# Mutating a nanobody against an LprI-like protein

The target is a lysozyme inhibitor LprI-like N-terminal domain-containing protein from Bacillota.

Target sequence: MKIAASKSYELWDAELNKIYGVLKQNLSKNEMEALKQKQRQWINYRDSQAEEAFNSVGRGTMGPLLEMETKASLTKDRCYELVDLYMK

Starting nanobody, numbered sequentially along the chain: DVQLVESGGGLVQPGGSLRLSCAASGRTFSNYYMGWFRQAPGKEREFVVAIRPDGTTIDAVSLEGRFTISRDNAKNTVYLQINSLRPEDTAVYYCASRLRFSRGGGFREKNFDYWGQGTLVTVSS

In silico complex, binder last:
Amino acid sequence: MKIAASKSYELWDAELNKIYGVLKQNLSKNEMEALKQKQRQWINYRDSQAEEAFNSVGRGTMGPLLEMETKASLTKDRCYELVDLYMK
Amino acid sequence: DVQLVESGGGLVQPGGSLRLSCAASGRTFSNYYMGWFRQAPGKEREFVVAIRPDGTTIDAVSLEGRFTISRDNAKNTVYLQINSLRPEDTAVYYCASRLRFSRGGGFREKNFDYWGQGTLVTVSS
Repeated sequence: MKIAASKSYELWDAELNKIYGVLKQNLSKNEMEALKQKQRQWINYRDSQAEEAFNSVGRGTMGPLLEMETKASLTKDRCYELVDLYMK
Repeated sequence: DVQLVESGGGLVQPGGSLRLSCAASGRTFSNYYMGWFRQAPGKEREFVVAIRPDGTTIDAVSLEGRFTISRDNAKNTVYLQINSLRPEDTAVYYCASRLRFSRGGGFREKNFDYWGQGTLVTVSS
């Protein structure tokens, strides 16, 4: 489960980076500055939620698994969010 | 489960402002993404804005920052502030919610689990 969650996160993170790169080329300066601020906010949200998931259980393999599953799920969400918002 | 009731719609003049409210039934508000969609006559329901449990926001780019969402967890209420109103903002506005860990991604209609009945905003002189 943890290996699958890590791979899922890596795949969605790579997808997010591709989407961000496309937006960097296509958005106006003002739109890109707004996106940068939203991305910083989102990164803090992602990391806070992953930390909460890690801390929701005792020591062992469940904490790191839940942390990684949370990062993967939120990164997938962000990919869909950016596509919906900017790439209709 | 969650029940949503919108209020605050009405007739406004172009350039005016309006604040919509969405009262949520009160149990687990802090775990939900809350959002606003709208549906103009003859159009599909479209995403307007959403707010995450931590208060960070997701805005539709085409609306040029005229729509601001906020939440008051003590009152289980979400607000939509609409500024610089234009005739094309005329629509039924819907409050919607989904869990932060839902299996759907993005902010499409199908990814939200709970919906209000809508409140009408009409922009005309």

Every structure and outcome here is a computed prediction, with nothing measured in an assay.

## 1. R100Y+G104P

In the binder's CDR3, Arg100 packs against and hydrogen-bonds to target Gln49 and forms a salt bridge with Glu52. Binder Gly104 grazes target Asp77.

Modelling R100Y+G104P suggests roughly unchanged binding, so the starting design remains the baseline. Tyr100 keeps the hydrogen bond and meets target Leu74, while Pro104 rests on target Lys76. The new packing may offset the lost salt bridge, or that bridge may matter little.

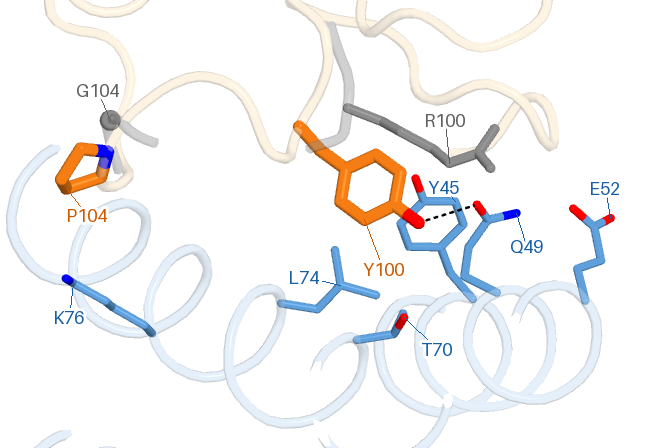
R100Y+G104P near target Gln49, Glu52, Leu74 and Lys76, with old side chains gray, new ones orange and target residues blue. Each close-up shows one of several predicted models, with close polar atoms joined by dashes; a bond that most other predictions lack is treated as absent in the text.

## 2. L99S+F107L

Also in CDR3, Leu99 makes no lasting target contact. Phe107 packs against target Glu81, and its backbone hydrogen-bonds to Asp84.

This variant is predicted to associate far more readily and becomes the baseline. Leu107 keeps both contacts and adds target Leu85. Ser99 stays off the target, and binder Phe101 leaves target Thr70. Leucine may fit this helical surface better than a rigid ring, though Ser99 could also help by reshaping the loop.

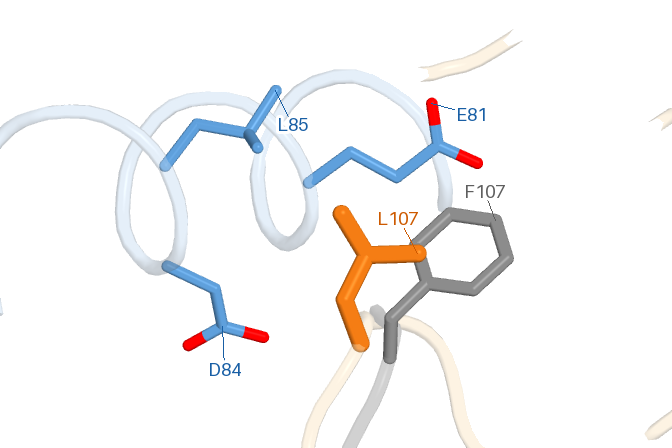
F107L beside target Glu81, Asp84 and Leu85.

## 3. L107S

The binder's new Leu107, which lies against target Glu81 and Leu85, shrinks to a polar serine.

What L107S does, basically, is reduce predicted binding, and it is dropped. The backbone bond to target Asp84 survives, but both packing contacts go, even as binder Ile58 picks up Glu81. Nonpolar bulk appears useful here.

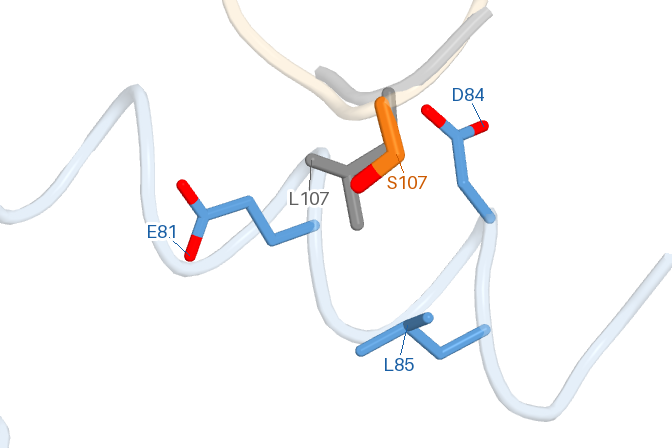
L107S with target Glu81, Asp84 and Leu85.

## 4. D59R+R103K

Asp59 in CDR2 forms a salt bridge with target Lys38, while Arg103 in CDR3 has no regular partner.

The model says D59R+R103K greatly weakens the interface, so the baseline stays. No reliable bound arrangement emerges. Placing a positive arginine by Lys38 would turn attraction into repulsion, making D59R the likelier cause, though it is not tested alone.

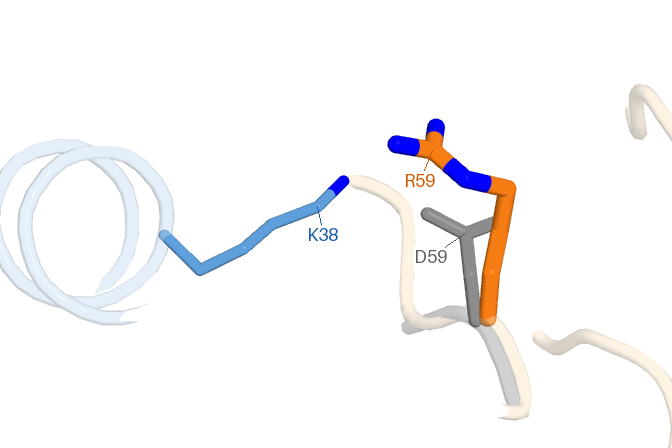
D59R near target Lys38, overlaid on the earlier design's pose.

## 5. R108L

Arg108 in CDR3 lies against target Asp84 and forms a salt bridge with it.

Relative to the baseline, R108L is predicted to strongly disfavor complex formation and is discarded. The model cannot place the binder with confidence. Leucine offers a carboxylate neither charge nor hydrogen bonds, so this single mutation suggests that the salt bridge is an anchor.

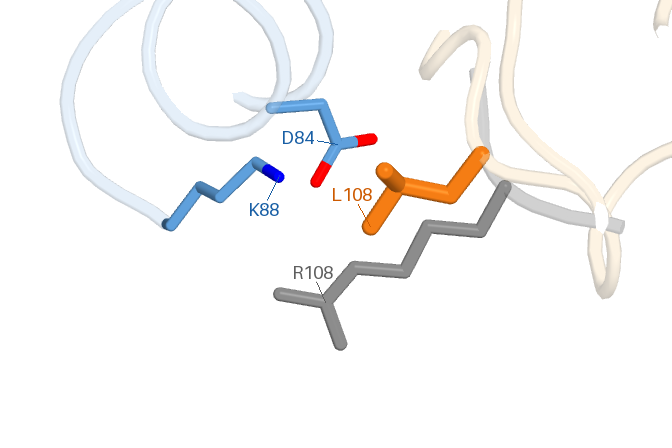
R108L near target Asp84 and Lys88, superimposed on the earlier pose.

## 6. Y33N+R52W

Tyr33 in CDR1 and Arg52 in CDR2 both pack against target Tyr45. In this baseline, Tyr33 also hydrogen-bonds to target Asp77. Arg52 pairs with target Glu81, despite the like charge of target Arg78 nearby.

Modelling Y33N+R52W suggests much poorer binding, and neither mutation is kept. Trp52 still meets Tyr45 but cannot form the salt bridge, and Asn33 only brushes Tyr45. Binder Pro53 loses Tyr45, while Arg98 and Gly106 lose Asp77. New hydrogen bonds from binder Arg103 and Gly105 apparently cannot compensate for so much disruption.

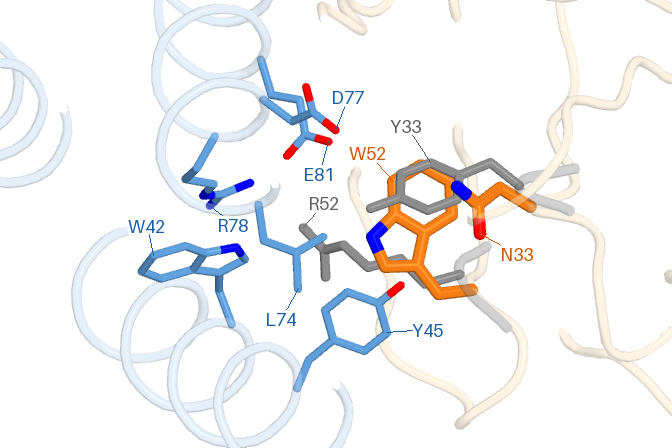
Y33N+R52W among target Trp42, Tyr45, Asp77, Arg78 and Glu81.

## 7. T56S+G106Y

Thr56 in CDR2 lightly touches target Gln41 and Tyr45. Gly106 in CDR3 hydrogen-bonds to target Asp77 through its backbone.

The variant is expected to associate far less readily, so the baseline stands. Ser56 packs against Gln41 and Tyr106 against target Tyr80. Binder positions 33, 98 and 106 lose their bonds to Asp77, although Gly105 gains one, and binder Leu107 loses its bond to target Asp84. The bulky ring may displace the loop.

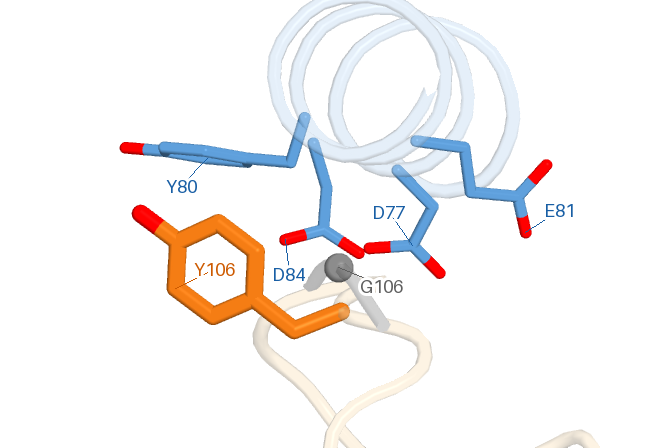
G106Y beside target Asp77, Tyr80, Glu81 and Asp84.

## 8. G106D

Binder Gly106, with its backbone bond to target Asp77, now changes alone.

In the prediction, G106D sharply reduces binding, and it is set aside. Asp106 reaches target Tyr80 but brings negative charge close to Asp84. The Asp77 hydrogen bonds from binder positions 33 and 106 vanish, as does binder Arg108's packing on Asp84. Repulsion probably compounds the cost of adding a side chain.

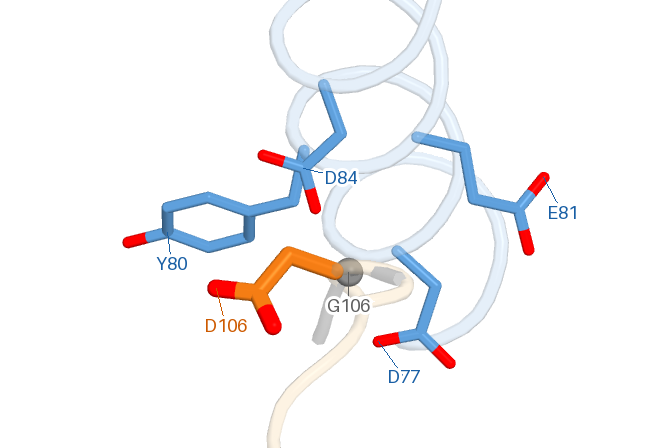
G106D with target Asp77, Tyr80, Glu81 and Asp84.

## 9. Y33W+R52F

The binder's Tyr33 and Arg52 share target Tyr45 and bond to Asp77 and Glu81, respectively. Both receive new aromatic side chains.

The model says this pair severely weakens the interface, leaving the baseline in place. It finds no dependable pose. Phenylalanine cannot pair with Glu81, and tryptophan may crowd position 33, but the two effects cannot be separated.

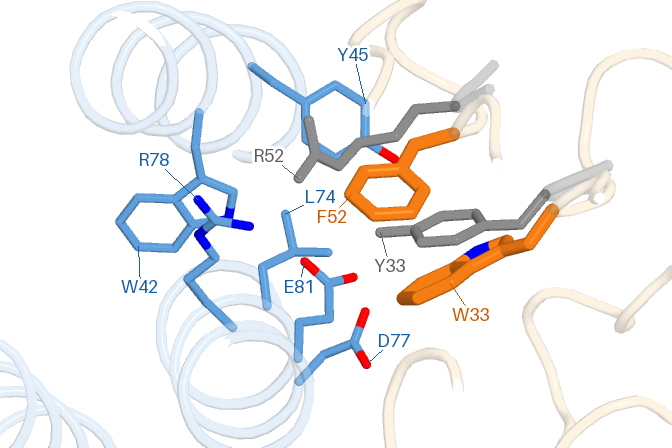
Y33W+R52F laid onto the earlier pose near target Tyr45, Asp77, Arg78 and Glu81.

## 10. R100N+G105R

Binder Arg100 engages target Gln49 and Glu52, while Gly105 in CDR3 skims target Asp77 and Tyr80.

Relative to the baseline, R100N+G105R seems to leave predicted complex formation about the same, and it is not adopted. Asn100 has no persistent contact, and Arg105 makes a backbone hydrogen bond to Asp77. Together with the first variant, this suggests that Arg100's contacts are dispensable, or at least easily offset.

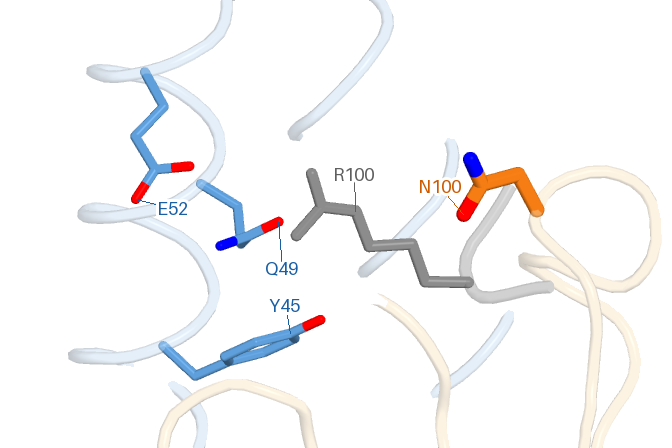
R100N near target Tyr45, Gln49 and Glu52.

## 11. R52M+R100D

This variant replaces two binder arginines: Arg52, which meets target Tyr45 and Glu81, and Arg100, which meets Gln49 and Glu52.

Modelling suggests far poorer binding, so the baseline is retained. The complex has no trustworthy pose. Methionine keeps a long, flexible chain but lacks the charge for Glu81, and Asp100 could repel Glu52. Either could contribute.

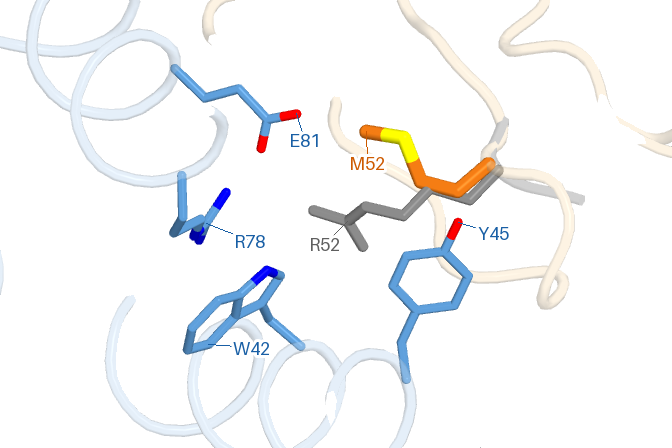
R52M placed on the earlier pose beside target Trp42, Tyr45, Arg78 and Glu81.

## 12. I58F

Ile58 in CDR2 makes a nonpolar contact with target Leu85.

The I58F variant is predicted to associate much less readily and is not carried forward. Its position on the target is uncertain. Both side chains are hydrophobic, so shape is the likely issue: the larger, flat ring may not fit where isoleucine does.

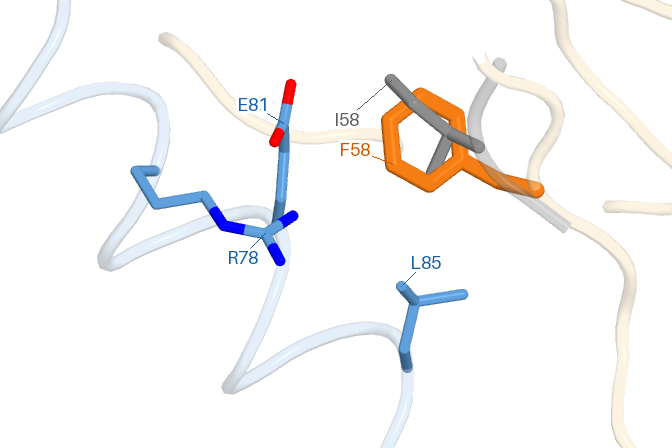
I58F near target Arg78, Glu81 and Leu85.

## 13. R52W

Binder Arg52, which packs against target Tyr45 and pairs with Glu81, becomes tryptophan with Tyr33 left in place.

By itself, R52W cuts predicted binding steeply, and the baseline holds. No convincing pose is found. This position appears to need arginine's combination of packing and charge, which fits the results with phenylalanine and methionine too.

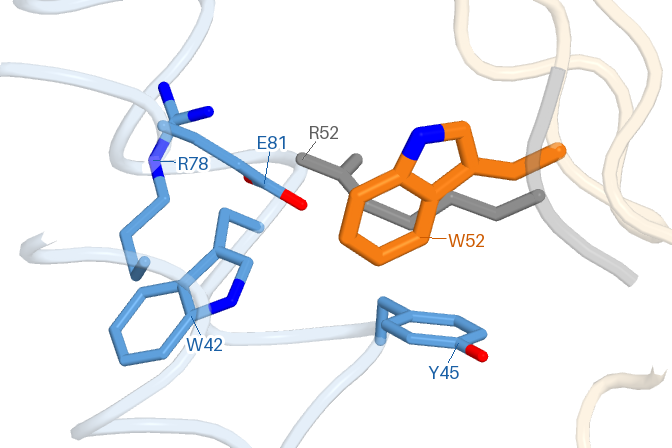
R52W with target Trp42, Tyr45, Arg78 and Glu81.

## 14. T57G+L107F

Thr57 in CDR2 hydrogen-bonds to target Lys38 through both backbone and side chain. Binder Leu107, which contacts target Glu81, Asp84 and Leu85, reverts to phenylalanine.

The model says T57G+L107F leaves the interface far weaker, so both are dropped. The bound arrangement is unresolved. Glycine removes a hydroxyl and may loosen CDR2, while the reversion may undo part of the earlier gain.

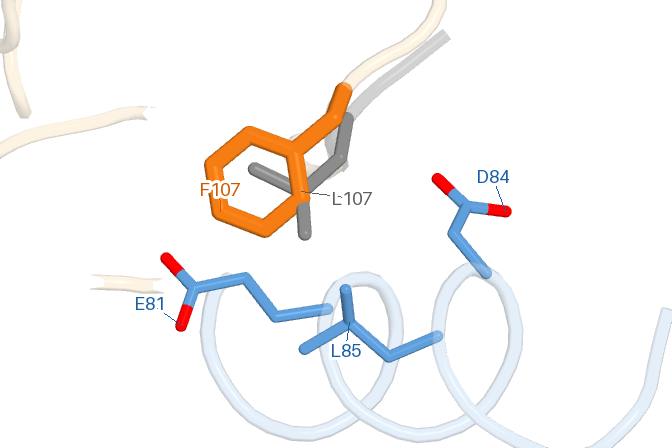
L107F beside target Glu81, Asp84 and Leu85.

## 15. G106P

Binder Gly106, whose backbone bonds to target Asp77, becomes proline.

Relative to the baseline, G106P is expected to disfavor complex formation and is passed over. Proline has no backbone NH to donate, and it only grazes target Tyr80 and Asp84. Binder Arg103 gains target Ser73, but Tyr33's bond to Asp77 and Arg108's packing on Asp84 go. All three replacements at 106 lose its Asp77 bond, suggesting that glycine allows a particularly close approach.

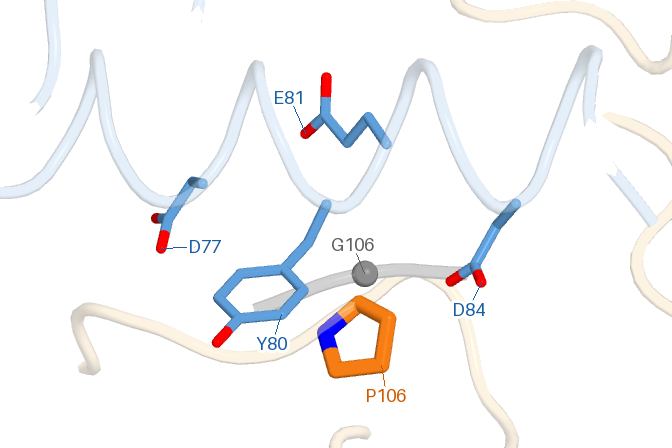
G106P with target Asp77, Tyr80, Glu81 and Asp84.

## 16. G105P

One position earlier, binder Gly105 makes only glancing contact with target Asp77 and Tyr80.

Modelling G105P suggests better binding, and it becomes the baseline. Pro105 packs against target Lys76, Asp77 and Tyr80, and binder Phe101 gains target Ser73. Binder Tyr33 loses its Asp77 hydrogen bond, so that bond seems optional. The proline ring probably fills spare space and may stiffen the loop in a useful shape.

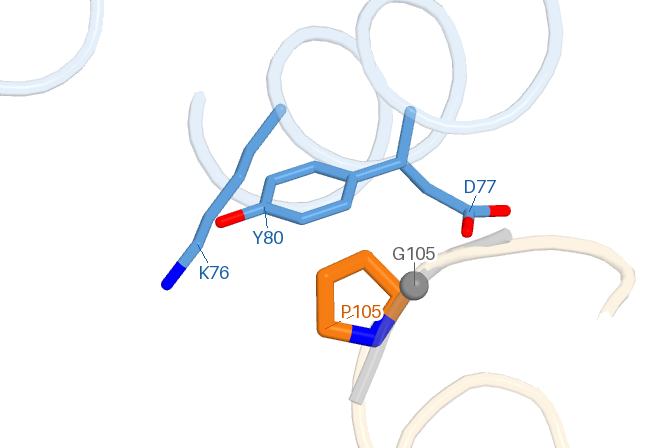
G105P beside target Lys76, Asp77 and Tyr80.

## 17. T57S+L107I

Binder Thr57 holds target Lys38 with its backbone and side chain. Binder Leu107 packs against target Glu81 and Leu85 and bonds to Asp84.

This variant is predicted to associate more readily and takes over as the baseline. Ser57 preserves both Lys38 bonds. Ile107 keeps Asp84 and Leu85 but gives up Glu81, while binder Phe101 gains target Asp77. These small shifts do not clearly explain the gain or show which mutation supplies it.

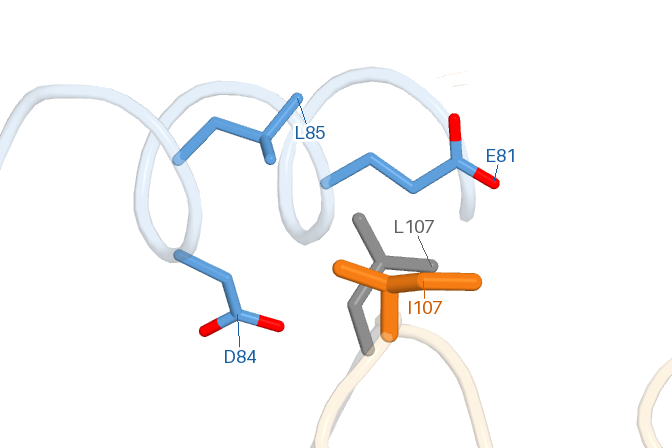
L107I near target Glu81, Asp84 and Leu85.

## 18. Y33F+R108I

Binder Tyr33 now just packs against target Tyr45, while Arg108 packs and pairs with target Asp84.

What Y33F+R108I does, basically, is slash predicted binding, so the baseline stays. The model settles on no reliable pose. Losing Arg108's charge is the likelier cause, given R108L, though an effect of removing Tyr33's hydroxyl cannot be excluded.

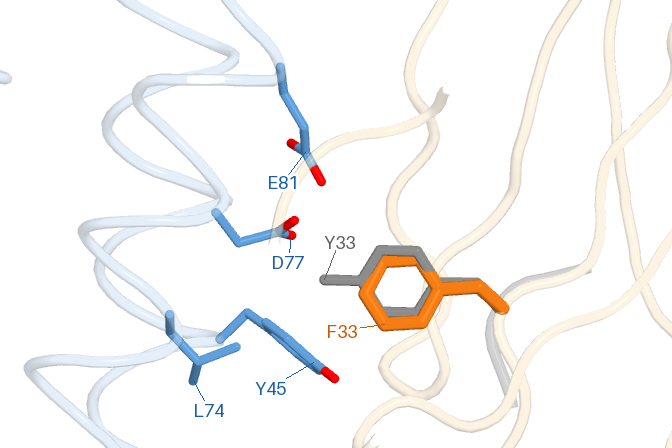
Y33F overlaid on the earlier pose near target Tyr45, Leu74, Asp77 and Glu81.

## What the predictions favor

The best design is variant 17, which carries T57S+L99S+G105P+F107I relative to the start. It is predicted to bind far better, with a confidently modelled interface.

Final sequence: DVQLVESGGGLVQPGGSLRLSCAASGRTFSNYYMGWFRQAPGKEREFVVAIRPDGTSIDAVSLEGRFTISRDNAKNTVYLQINSLRPEDTAVYYCASRSRFSRGPGIREKNFDYWGQGTLVTVSS

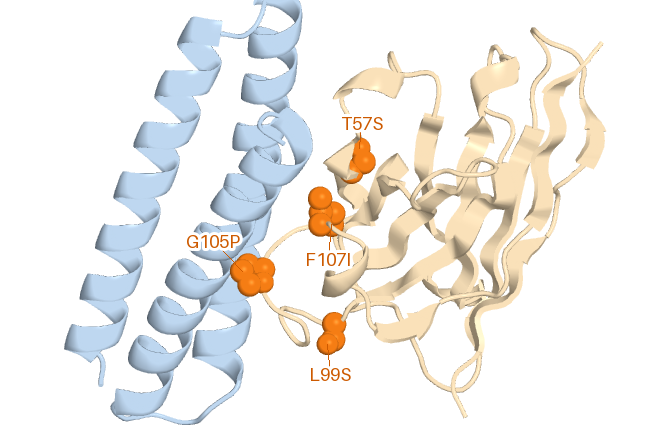
The final complex, with the target pale blue, the binder pale orange and side chains that differ from the start as orange spheres.

The predictions favor matching the charges on the target's helices. The clearest cases are binder Arg52 with target Glu81 and binder Arg108 with target Asp84. Binder Arg98 pairs with target Asp77 and Glu81, though it is never mutated. Target Lys38 appears to want an acid at binder position 59 and a small hydroxyl side chain at 57.

Packing favors a close fit. Binder Tyr33, Arg52, Pro53 and Asp54 gather around target Tyr45. Target Leu85 meets framework Phe47 and is well served by binder Ile58 and leucine or isoleucine at 107. In CDR3, proline suits position 105, against target Lys76, Asp77 and Tyr80, while glycine at 106 preserves the backbone bond to Asp77. Position 100 looks more forgiving.

The changes to avoid, on these predictions, are removing the charge at binder positions 52 or 108, placing a large ring at 58, shrinking 107 to serine and replacing Gly106. Charge reversal at 59 and substitutions at 33 also look risky, although they are tested only alongside other mutations.